User: The target is a cupin 2 conserved barrel domain-containing protein from the Parcubacteria group, possibly a single domain of it, and the binder is a nanobody.

Target sequence: MESKEQKIEELKQKGYDPVYVWDAEPNEEDPDHTHPFDTHLIILGGEIEIRMENKSIILQSGNVIDILREKVHYGKAGIQGCRYIVAEKH

Starting nanobody: QVQLQESGGGLVQAGGSLRLSCAASGTTSTFKRMGWYRQAPGKERELVAGISNSESTGYADSVKSRFTISRDNAKNTVYLQMNSLKPEDTAVYYCAAFEGTLGAMAYWGQGTQVTVSS

Folding the sequences together gives this model.
């Protein structure tokens, strides 16, 4: 299993900067929004719902998702919160 | 346009103290979370301390009891009091501010260098 440090280094080599870990509190929710950069998430623990284009997906440990710039999306952390790597490509 | 400006970095001997400040401009809104991250050359940017708009705080294990984060919501400013500094605290310190609660949509400052000599 690739370590967190290895995953972060690979992301930096692919042009992501910054790369950091986020801890979302239980049930924290962000309404539909966009970013002016690409975002790559790697779930480390807990779960998070991401909804895009009327499709929802629940992501858990080991799952990854790419959210391309200007893509409208919604997010909600699960009842135990969620810990994930956030990588931004500007 | 939101801009974050860090200040207070510099060179200090081990055991010393520094106080970092970060002021946000270009918005009248209070950020839901603000925090300090640091990055040494060749390493990942890591969380040092975070604070919510209700002043709930969290710290990296490596800085607990030595660093204190605080904020002044009226000024959109966050502070980091760093005591008992060690050479391993040497890094560029970045202020970050978040409009959401799930990360991403972060605003980052330019960074301020902290160098702790032995």
């Amino acid at each position: 299993m690739e370590s967190k440090e290895q995953k972060i280094e690979e992301l930096k080599q692919k042009g992501y900067d910054p790369v950091y870990v986020w801890d979302a509190e239980p049930n924290e929710e962000d309404p539909d929004h966009t970013h002016p950069f690409d975002t790559h998430l790697i779930i480390l623990g807990g779960e998070i719902e991401i909804r895009m284009e009327n499709k929802s997906i629940i992501l858990q440990s080991g799952n990854v998702i790419d959210i391309l710039r200007e893509k409208v999306h919604y997010g909600k952390a699960g009842i135990q919160g969620c810990r994930y790597i956030v990588a931004e490509k500007h | 346009q939101v801009q974050l400006q860090e200040s207070g970095g510099g060179l200090v001997q081990a055991g010393g103290s520094l106080r970092l400040s970060c002021a946000a401009s270009g918005t009248t809104s209070t950020f839901k979370r603000m925090g300090w991250y640091r990055q040494a050359p060749g390493k990942e940017r890591e969380l040092v301390a975070g604070i919510s708009n209700s002043e709930s705080t969290g710290y990296a294990d490596s800085v607990k009891s030595r660093f204190t984060i605080s904020r002044d919501n009226a000024k959109n400013t966050v502070y980091l009091q760093m005591n008992s500094l060690k050479p391993e605290d040497t890094a560029v310190y970045y202020c970050a501010a978040f409009e959401g609660t799930l990360g991403a949509m972060a605003y980052w400052g330019q960074g301020t260098q902290v160098t702790v000599s032995s």

How does this design sit on the target?

Reply: The prediction finds no reliable placement for it. Every structure and outcome here comes from a computer model, with nothing measured in a lab. Residues are numbered sequentially along each chain, without an antibody numbering scheme.

User: The first round puts Leu102Gln and Ala104Tyr into the binder's CDR3 loop. What happens?

Reply: The variant ranks lower, so the starting design remains the current lead. One side chain turns polar and the other becomes much larger, but neither design has a trustworthy pose to explain the drop.

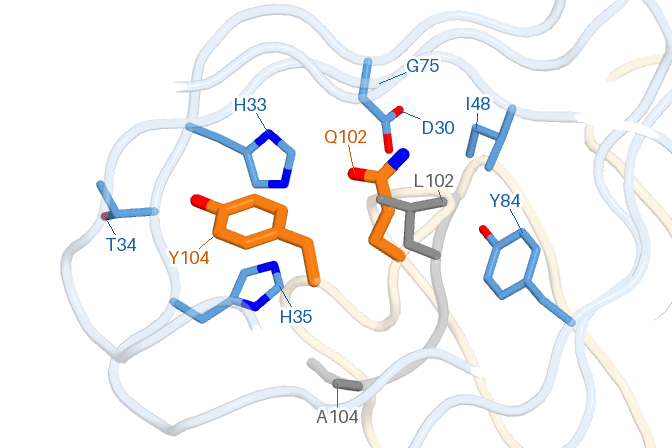
Leu102Gln and Ala104Tyr near target Asp30, His35 and Tyr84, with the old binder overlaid on the new pose, old side chains gray, new ones orange and target residues blue. In every panel, a dashed line is a polar contact in that particular model; the description keeps to bonds found in a majority of the models.

User: What about Arg33Ala in CDR1, with Phe98Trp, Leu102Thr and Gly103Phe in CDR3?

Reply: Predicted binding is reduced. The set removes a positive charge and adds aromatic bulk, and the placement is still too uncertain to tell which change matters.

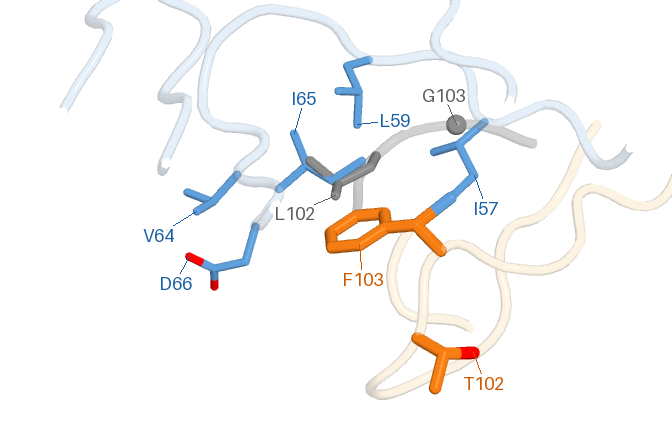
Leu102Thr and Gly103Phe near target Ile57, Leu59 and Val64, with the old binder overlaid on the new pose.

User: And Arg33Tyr, Phe98Tyr and Ala104Gly?

Reply: This also ranks below the start. Two tyrosines offer hydroxyl groups and glycine loosens the loop, but no dependable interface emerges to interpret.

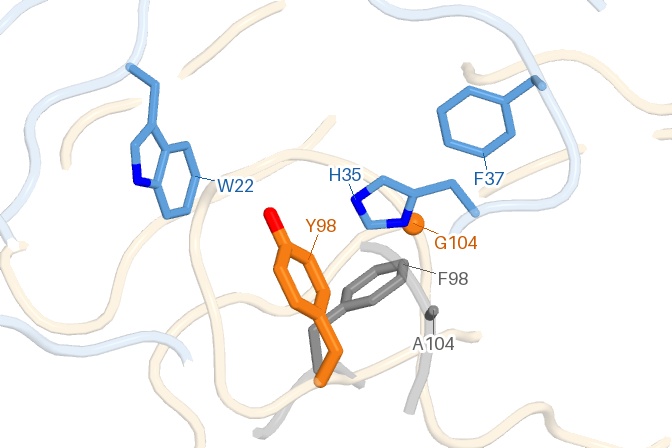
Ala104Gly and Phe98Tyr near target Trp22, His35 and Phe37, with the old binder overlaid on the new pose.

User: What does Gly100Leu do on its own, in CDR3?

Reply: It improves predicted binding and gives a new current lead. The nanobody now has a defined pose, with Leu100 resting against target Asp30 and His33. Leucine supplies packing surface that glycine lacks and restricts the backbone, either of which may help settle the loop.

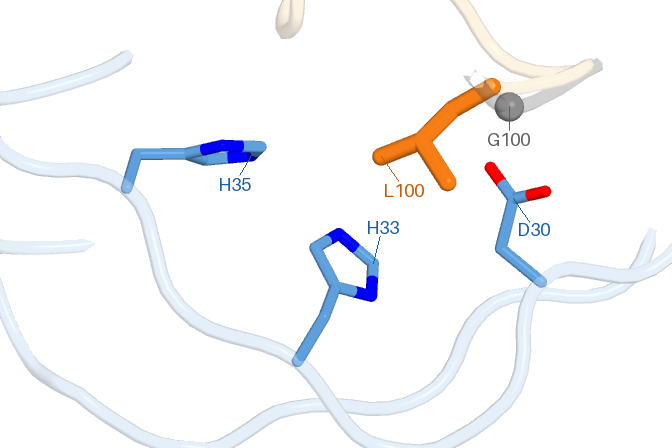
Gly100Leu beside target Asp30, His33 and His35.

User: Next come Thr28Ile in CDR1, Gly58Lys in CDR2, and Thr101Val and Met105Gly in CDR3.

Reply: Together they rank higher, and all four are carried forward. Where Gly58 had no consistent contact, Lys58 forms a salt bridge with target Glu25 and a hydrogen bond to the backbone of target Asp23. Val101 gives up threonine's side-chain hydrogen bonds to target Glu29 and Asp30, but keeps its backbone bonds to Trp22 and Asp30 and its packing against Glu28.

Gly105 trades methionine's contact with target His35 for a backbone hydrogen bond to Glu88, while binder Ile28 makes no lasting contact. No single mutation can be given the credit.

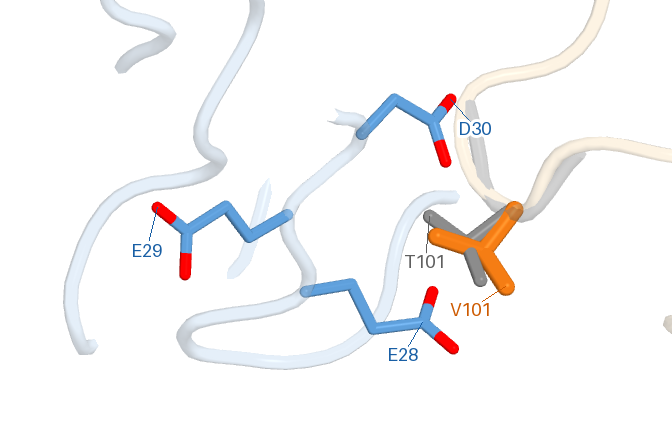
Thr101Val beside target Glu28, Glu29 and Asp30.

User: How do Leu100Gly and Ala104Phe fare?

Reply: Predicted binding is improved, and the pair enters the current lead. Ala104 lay against target His35, with a backbone hydrogen bond to Tyr20. Phe104 instead reaches among target His33, Leu41, Ile50, His73 and Tyr84, and binder Gly103 takes over the Tyr20 bond. Binder Trp108 also gains a hydrogen bond to target Glu88.

Burying the ring plausibly offsets several losses: Gly100 only grazes target Asp30, and the links from binder Arg33, Lys58 and Gly105 to target Asp23, Glu25 and Glu88, respectively, disappear.

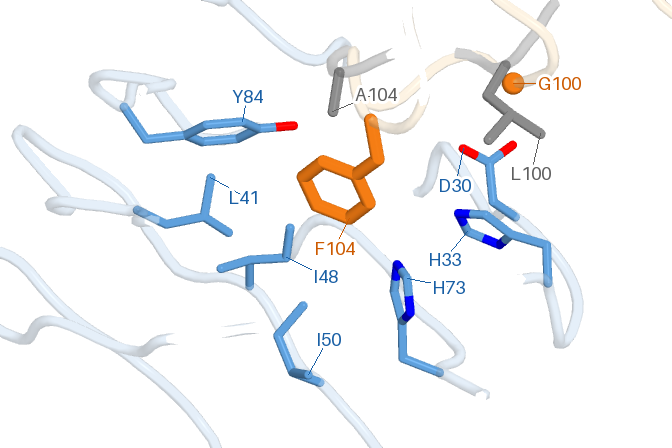
Ala104Phe and Leu100Gly with target Asp30, His33, Leu41, Ile50, His73 and Tyr84.

User: What follows from Phe98Arg, Val101Ile, Phe104Trp and Gly105Leu?

Reply: The design ranks far lower and is dropped. Phe98 lay against target Tyr20 and Trp22, whereas Arg98 keeps only Trp22. Ile101 preserves valine's contacts, Trp104 occupies much the same pocket and hydrogen-bonds to target His33, and Leu105 adds packing against target His33 and His35. Lost aromatic contact or crowding could be responsible, but the contacts hardly explain so large a fall.

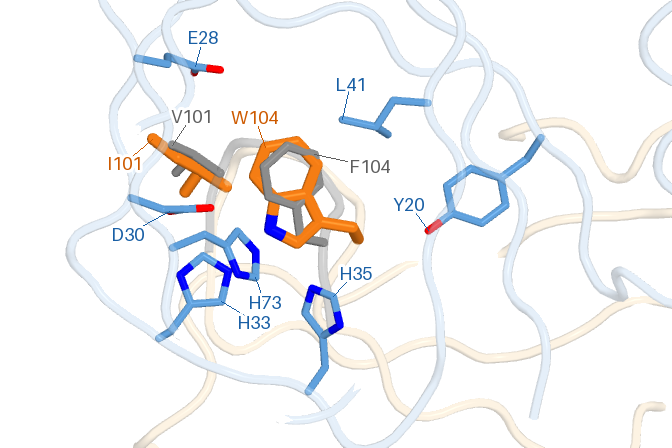
Phe104Trp and Val101Ile with target Glu28, Asp30, His33, Leu41 and His73.

User: And Val101Thr with Phe104Ser?

Reply: That pair reduces predicted binding. Each new hydroxyl forms a hydrogen bond to target Asp30, but Ser104 retains only target His33 from the cluster surrounding the phenyl ring. The added polar bonds apparently fail to repay the lost hydrophobic packing.

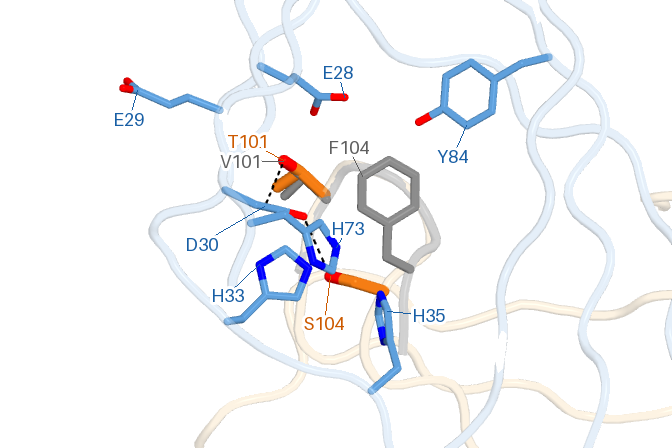
Phe104Ser and Val101Thr with target Glu28, Asp30, His33 and Tyr84.

User: How about Arg33Trp, Phe98Met, Val101His and Ala106Asn?

Reply: Predicted binding is sharply reduced, and the nanobody can no longer be placed reliably. In the current lead, Arg33 and Ala106 make only glancing contact, while Phe98 meets target Tyr20 and Trp22 and Val101 bonds to target Trp22 and Asp30. Disturbing those two closer contacts is a possible cause, though neither is tested alone.

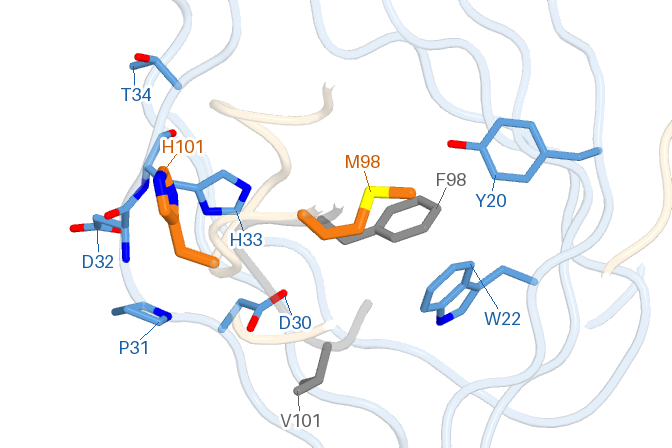
Val101His and Phe98Met near target Tyr20, Trp22 and Asp30, with the variant overlaid on the earlier design's pose.

User: What happens with Lys58Arg, Phe104Ala and Ala106Gly?

Reply: This ranks higher and becomes the current lead. Lys58 had been only brushing target Asp23; Arg58 bonds to that residue's backbone and forms a salt bridge with Glu25. Ala104 leaves the pocket, returns to target His35 and takes back the Tyr20 bond from binder Gly103. Gly106 just skims target Glu88, which loses its bond to binder Trp108.

The binder's framework gains contacts too: Glu44 packs against target Val21, and Arg45 pairs with it backbone to backbone. Binder Leu102 adds contact with target Glu29. A slimmer loop may let the nanobody sit closer along this strand, so filling the pocket appears to be optional.

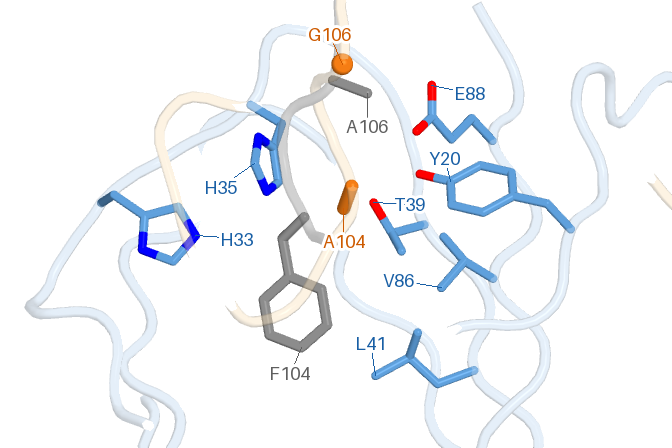
Phe104Ala and Ala106Gly with target Tyr20, His35, Leu41 and Glu88.

User: What about Phe98Lys, Gly100Ala, Leu102Tyr and Gly103Ser?

Reply: The variant ranks far lower, and its pose shifts. Leu102 had nestled among target Glu28, Glu29, Asp30, Ile48 and Gly75, with backbone bonds to Asp30 and Tyr84. Tyr102 merely brushes target His33. Lys98 loses target Tyr20, Ala100 and Ser103 offer little contact, and framework contacts with target Lys12, Pro18 and Val21 vanish. Tyrosine may fit leucine's site poorly, although the other mutations could also drive the shift.

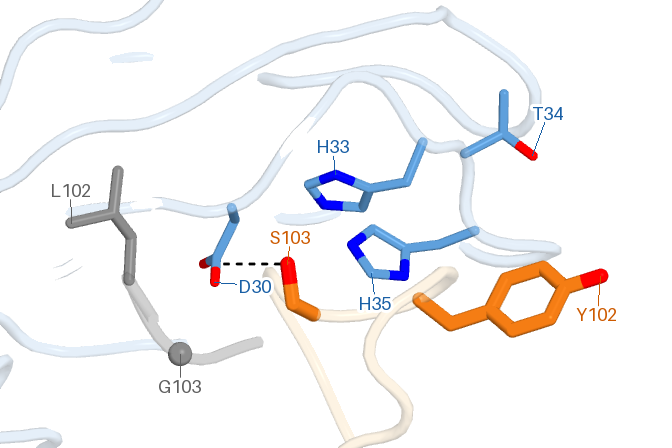
Leu102Tyr and Gly103Ser near target Asp30, His33 and His35, with the old binder overlaid on the new pose.

User: And Arg33Gly, Leu102Ile, Ala104Met and Gly106Ser?

Reply: Predicted binding is greatly reduced, with no credible pose left. In the current lead, Arg33 lies against target Trp22 and forms a salt bridge with Glu28, neither of which glycine can reproduce. Isoleucine changes the branching at the closely packed position 102, while methionine and serine enlarge two small loop residues. Their effects cannot be separated.

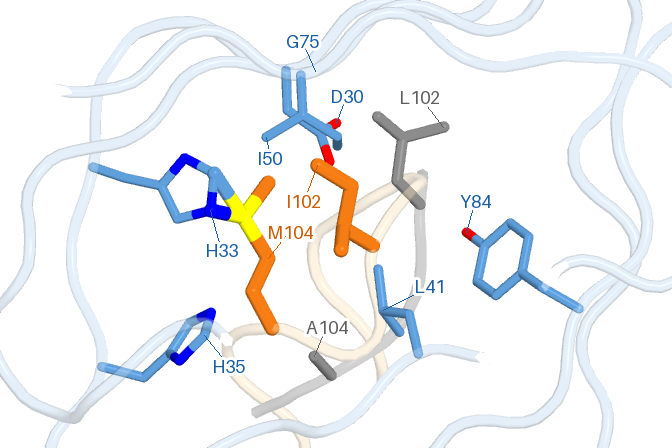
Leu102Ile and Ala104Met with target Asp30, His35, Gly75 and Tyr84.

User: What do Ala104Ser and Gly105Ser do?

Reply: They rank lower. Ser104 keeps alanine's contacts and adds a hydrogen bond to target His35, but Ser105 loses the backbone bond to target Glu88. The framework's contacts with target Val21 also go, as does Leu102's with target Glu29. Glycine may allow a backbone shape that suits this pose better.

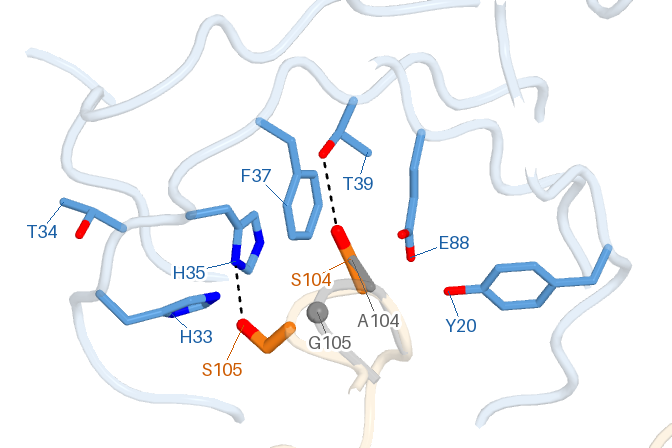
Ala104Ser and Gly105Ser with target Tyr20, His35, Phe37 and Glu88.

User: Suppose Gly105Ser comes with Val101Leu instead?

Reply: Predicted binding is again reduced. Leu101 retains the backbone bonds to target Trp22 and Asp30 but loses contact with Glu29. Ser105 bonds to target His35 in place of Glu88. Both serine rounds lose that Glu88 bond, which points toward glycine at 105 without isolating it.

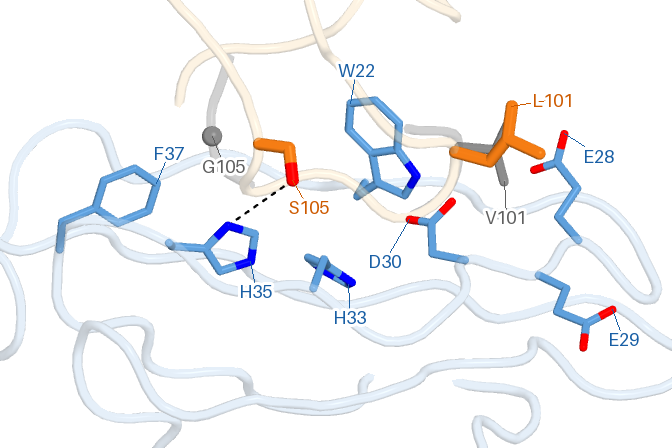
Val101Leu and Gly105Ser with target Trp22, Glu29, Asp30 and His35.

User: How does Val101Thr with Leu102Phe compare?

Reply: It ranks far below the current lead, and the contacts offer little explanation. Phe102 keeps leucine's partners and adds target Lys76, Thr101 swaps packing against target Glu29 for another bond to Asp30, and binder Arg33 gains a bond to target Asp23. Binder Arg45 does lose its backbone pairing with target Val21, so the larger ring might be nudging the nanobody out of position.

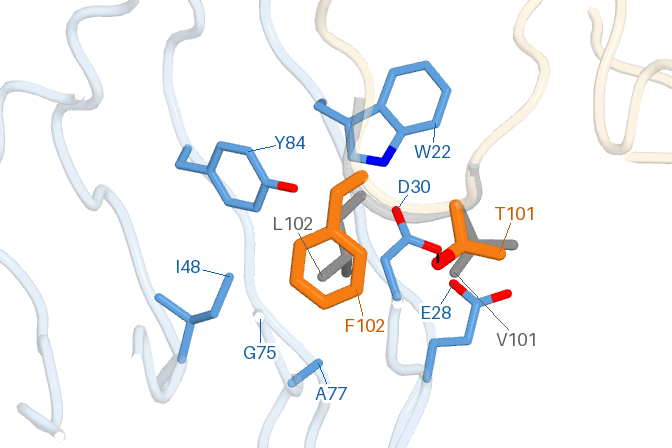
Leu102Phe and Val101Thr with target Glu28, Asp30, Ile48, Gly75 and Tyr84.

User: What is the effect of Arg58Tyr alone?

Reply: Predicted binding is reduced. Tyr58 makes no stable contact, so the salt bridge to target Glu25 and the bond to Asp23 disappear. Binder Arg45 also loses its bond to target Val21. As a single mutation, this supports a long, positively charged side chain beside that acidic patch.

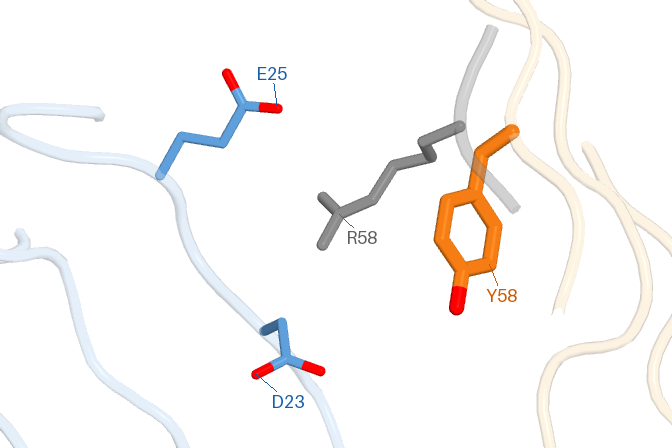
Arg58Tyr beside target Asp23 and Glu25.

User: And Arg33Lys, Phe98Leu and Gly100Asp?

Reply: That combination ranks far lower. Asp100 hydrogen-bonds to target His33 but places a negative charge close to target Asp30. Leu98 loses target Tyr20, and Lys33 leaves target Trp22 while forming salt bridges with Glu25 and Glu28. Binder Lys32 and Tyr37 gain contacts, but the framework lets go at target Lys12, Pro18 and Val21. Repulsion and lost packing probably outweigh the gains.

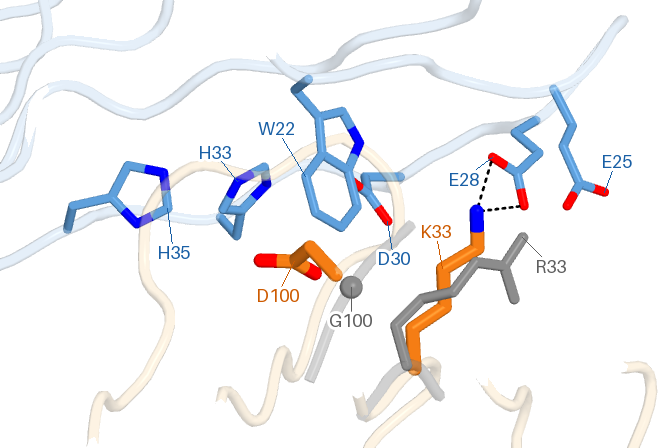
Arg33Lys and Gly100Asp with target Trp22, Glu25, Glu28, Asp30 and His33.

User: What about Arg58Lys with Gly100Leu?

Reply: Predicted binding is improved, and both are kept. Lys58 holds the salt bridge to target Glu25, though not the bond to Asp23. Leu100 rests against target Asp30 and His33, where glycine made almost no contact, while binder Leu102 loses target Glu29. Leu100 is the likelier contributor, since it helped alone earlier, but that was in a different background.

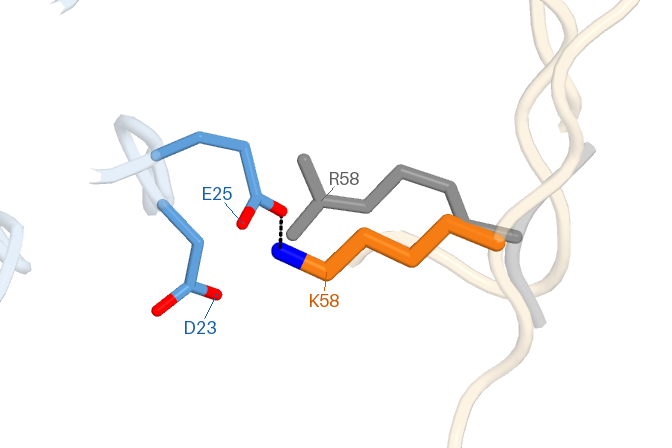
Arg58Lys beside target Asp23 and Glu25.

User: Which design is best overall?

Reply: The one from that round, which ranks far above the start and has a confidently predicted interface. It carries Thr28Ile, Gly58Lys, Gly100Leu, Thr101Val, Met105Gly and Ala106Gly.

Final nanobody: QVQLQESGGGLVQAGGSLRLSCAASGTISTFKRMGWYRQAPGKERELVAGISNSESTKYADSVKSRFTISRDNAKNTVYLQMNSLKPEDTAVYYCAAFELVLGAGGYWGQGTQVTVSS

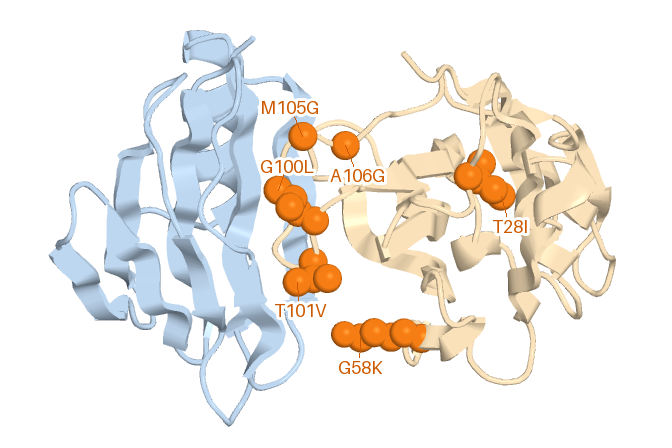
The whole final complex, with the target pale blue, the binder pale orange and side chains that differ from the start as orange spheres.

User: So what does this target want from a binder?

Reply: The predictions favor a CDR3 that combines backbone hydrogen bonds with moderately sized nonpolar side chains. Binder Val101 and Leu102 form its center, bonding to target Trp22, Asp30 and Tyr84, with Leu100 packing alongside. Binder Ala104 and Gly105 add backbone bonds to target Tyr20 and Glu88. Phenylalanine at 104 is a workable alternative, seen with glycine at 100.

Around that loop, they favor aromatic Phe98 against target Tyr20 and Trp22, Arg33 against target Trp22 and Glu28, and lysine or arginine at 58 facing target Glu25. The framework shares the interface: binder Lys43, Glu44 and Arg45 meet the target's helix and its strand from Pro18 to Val21, and binder Trp108 covers target Pro18 and Tyr20.

The predictions argue against losing the charge at binder position 58 and, on the evidence of combined mutations only, against replacing Arg33, Phe98 or Leu102, putting an acid at 100, or using serine at 104 or 105. Extra local contacts often accompany a lower rank when the framework loses its hold, so each mutation is best judged across the whole interface.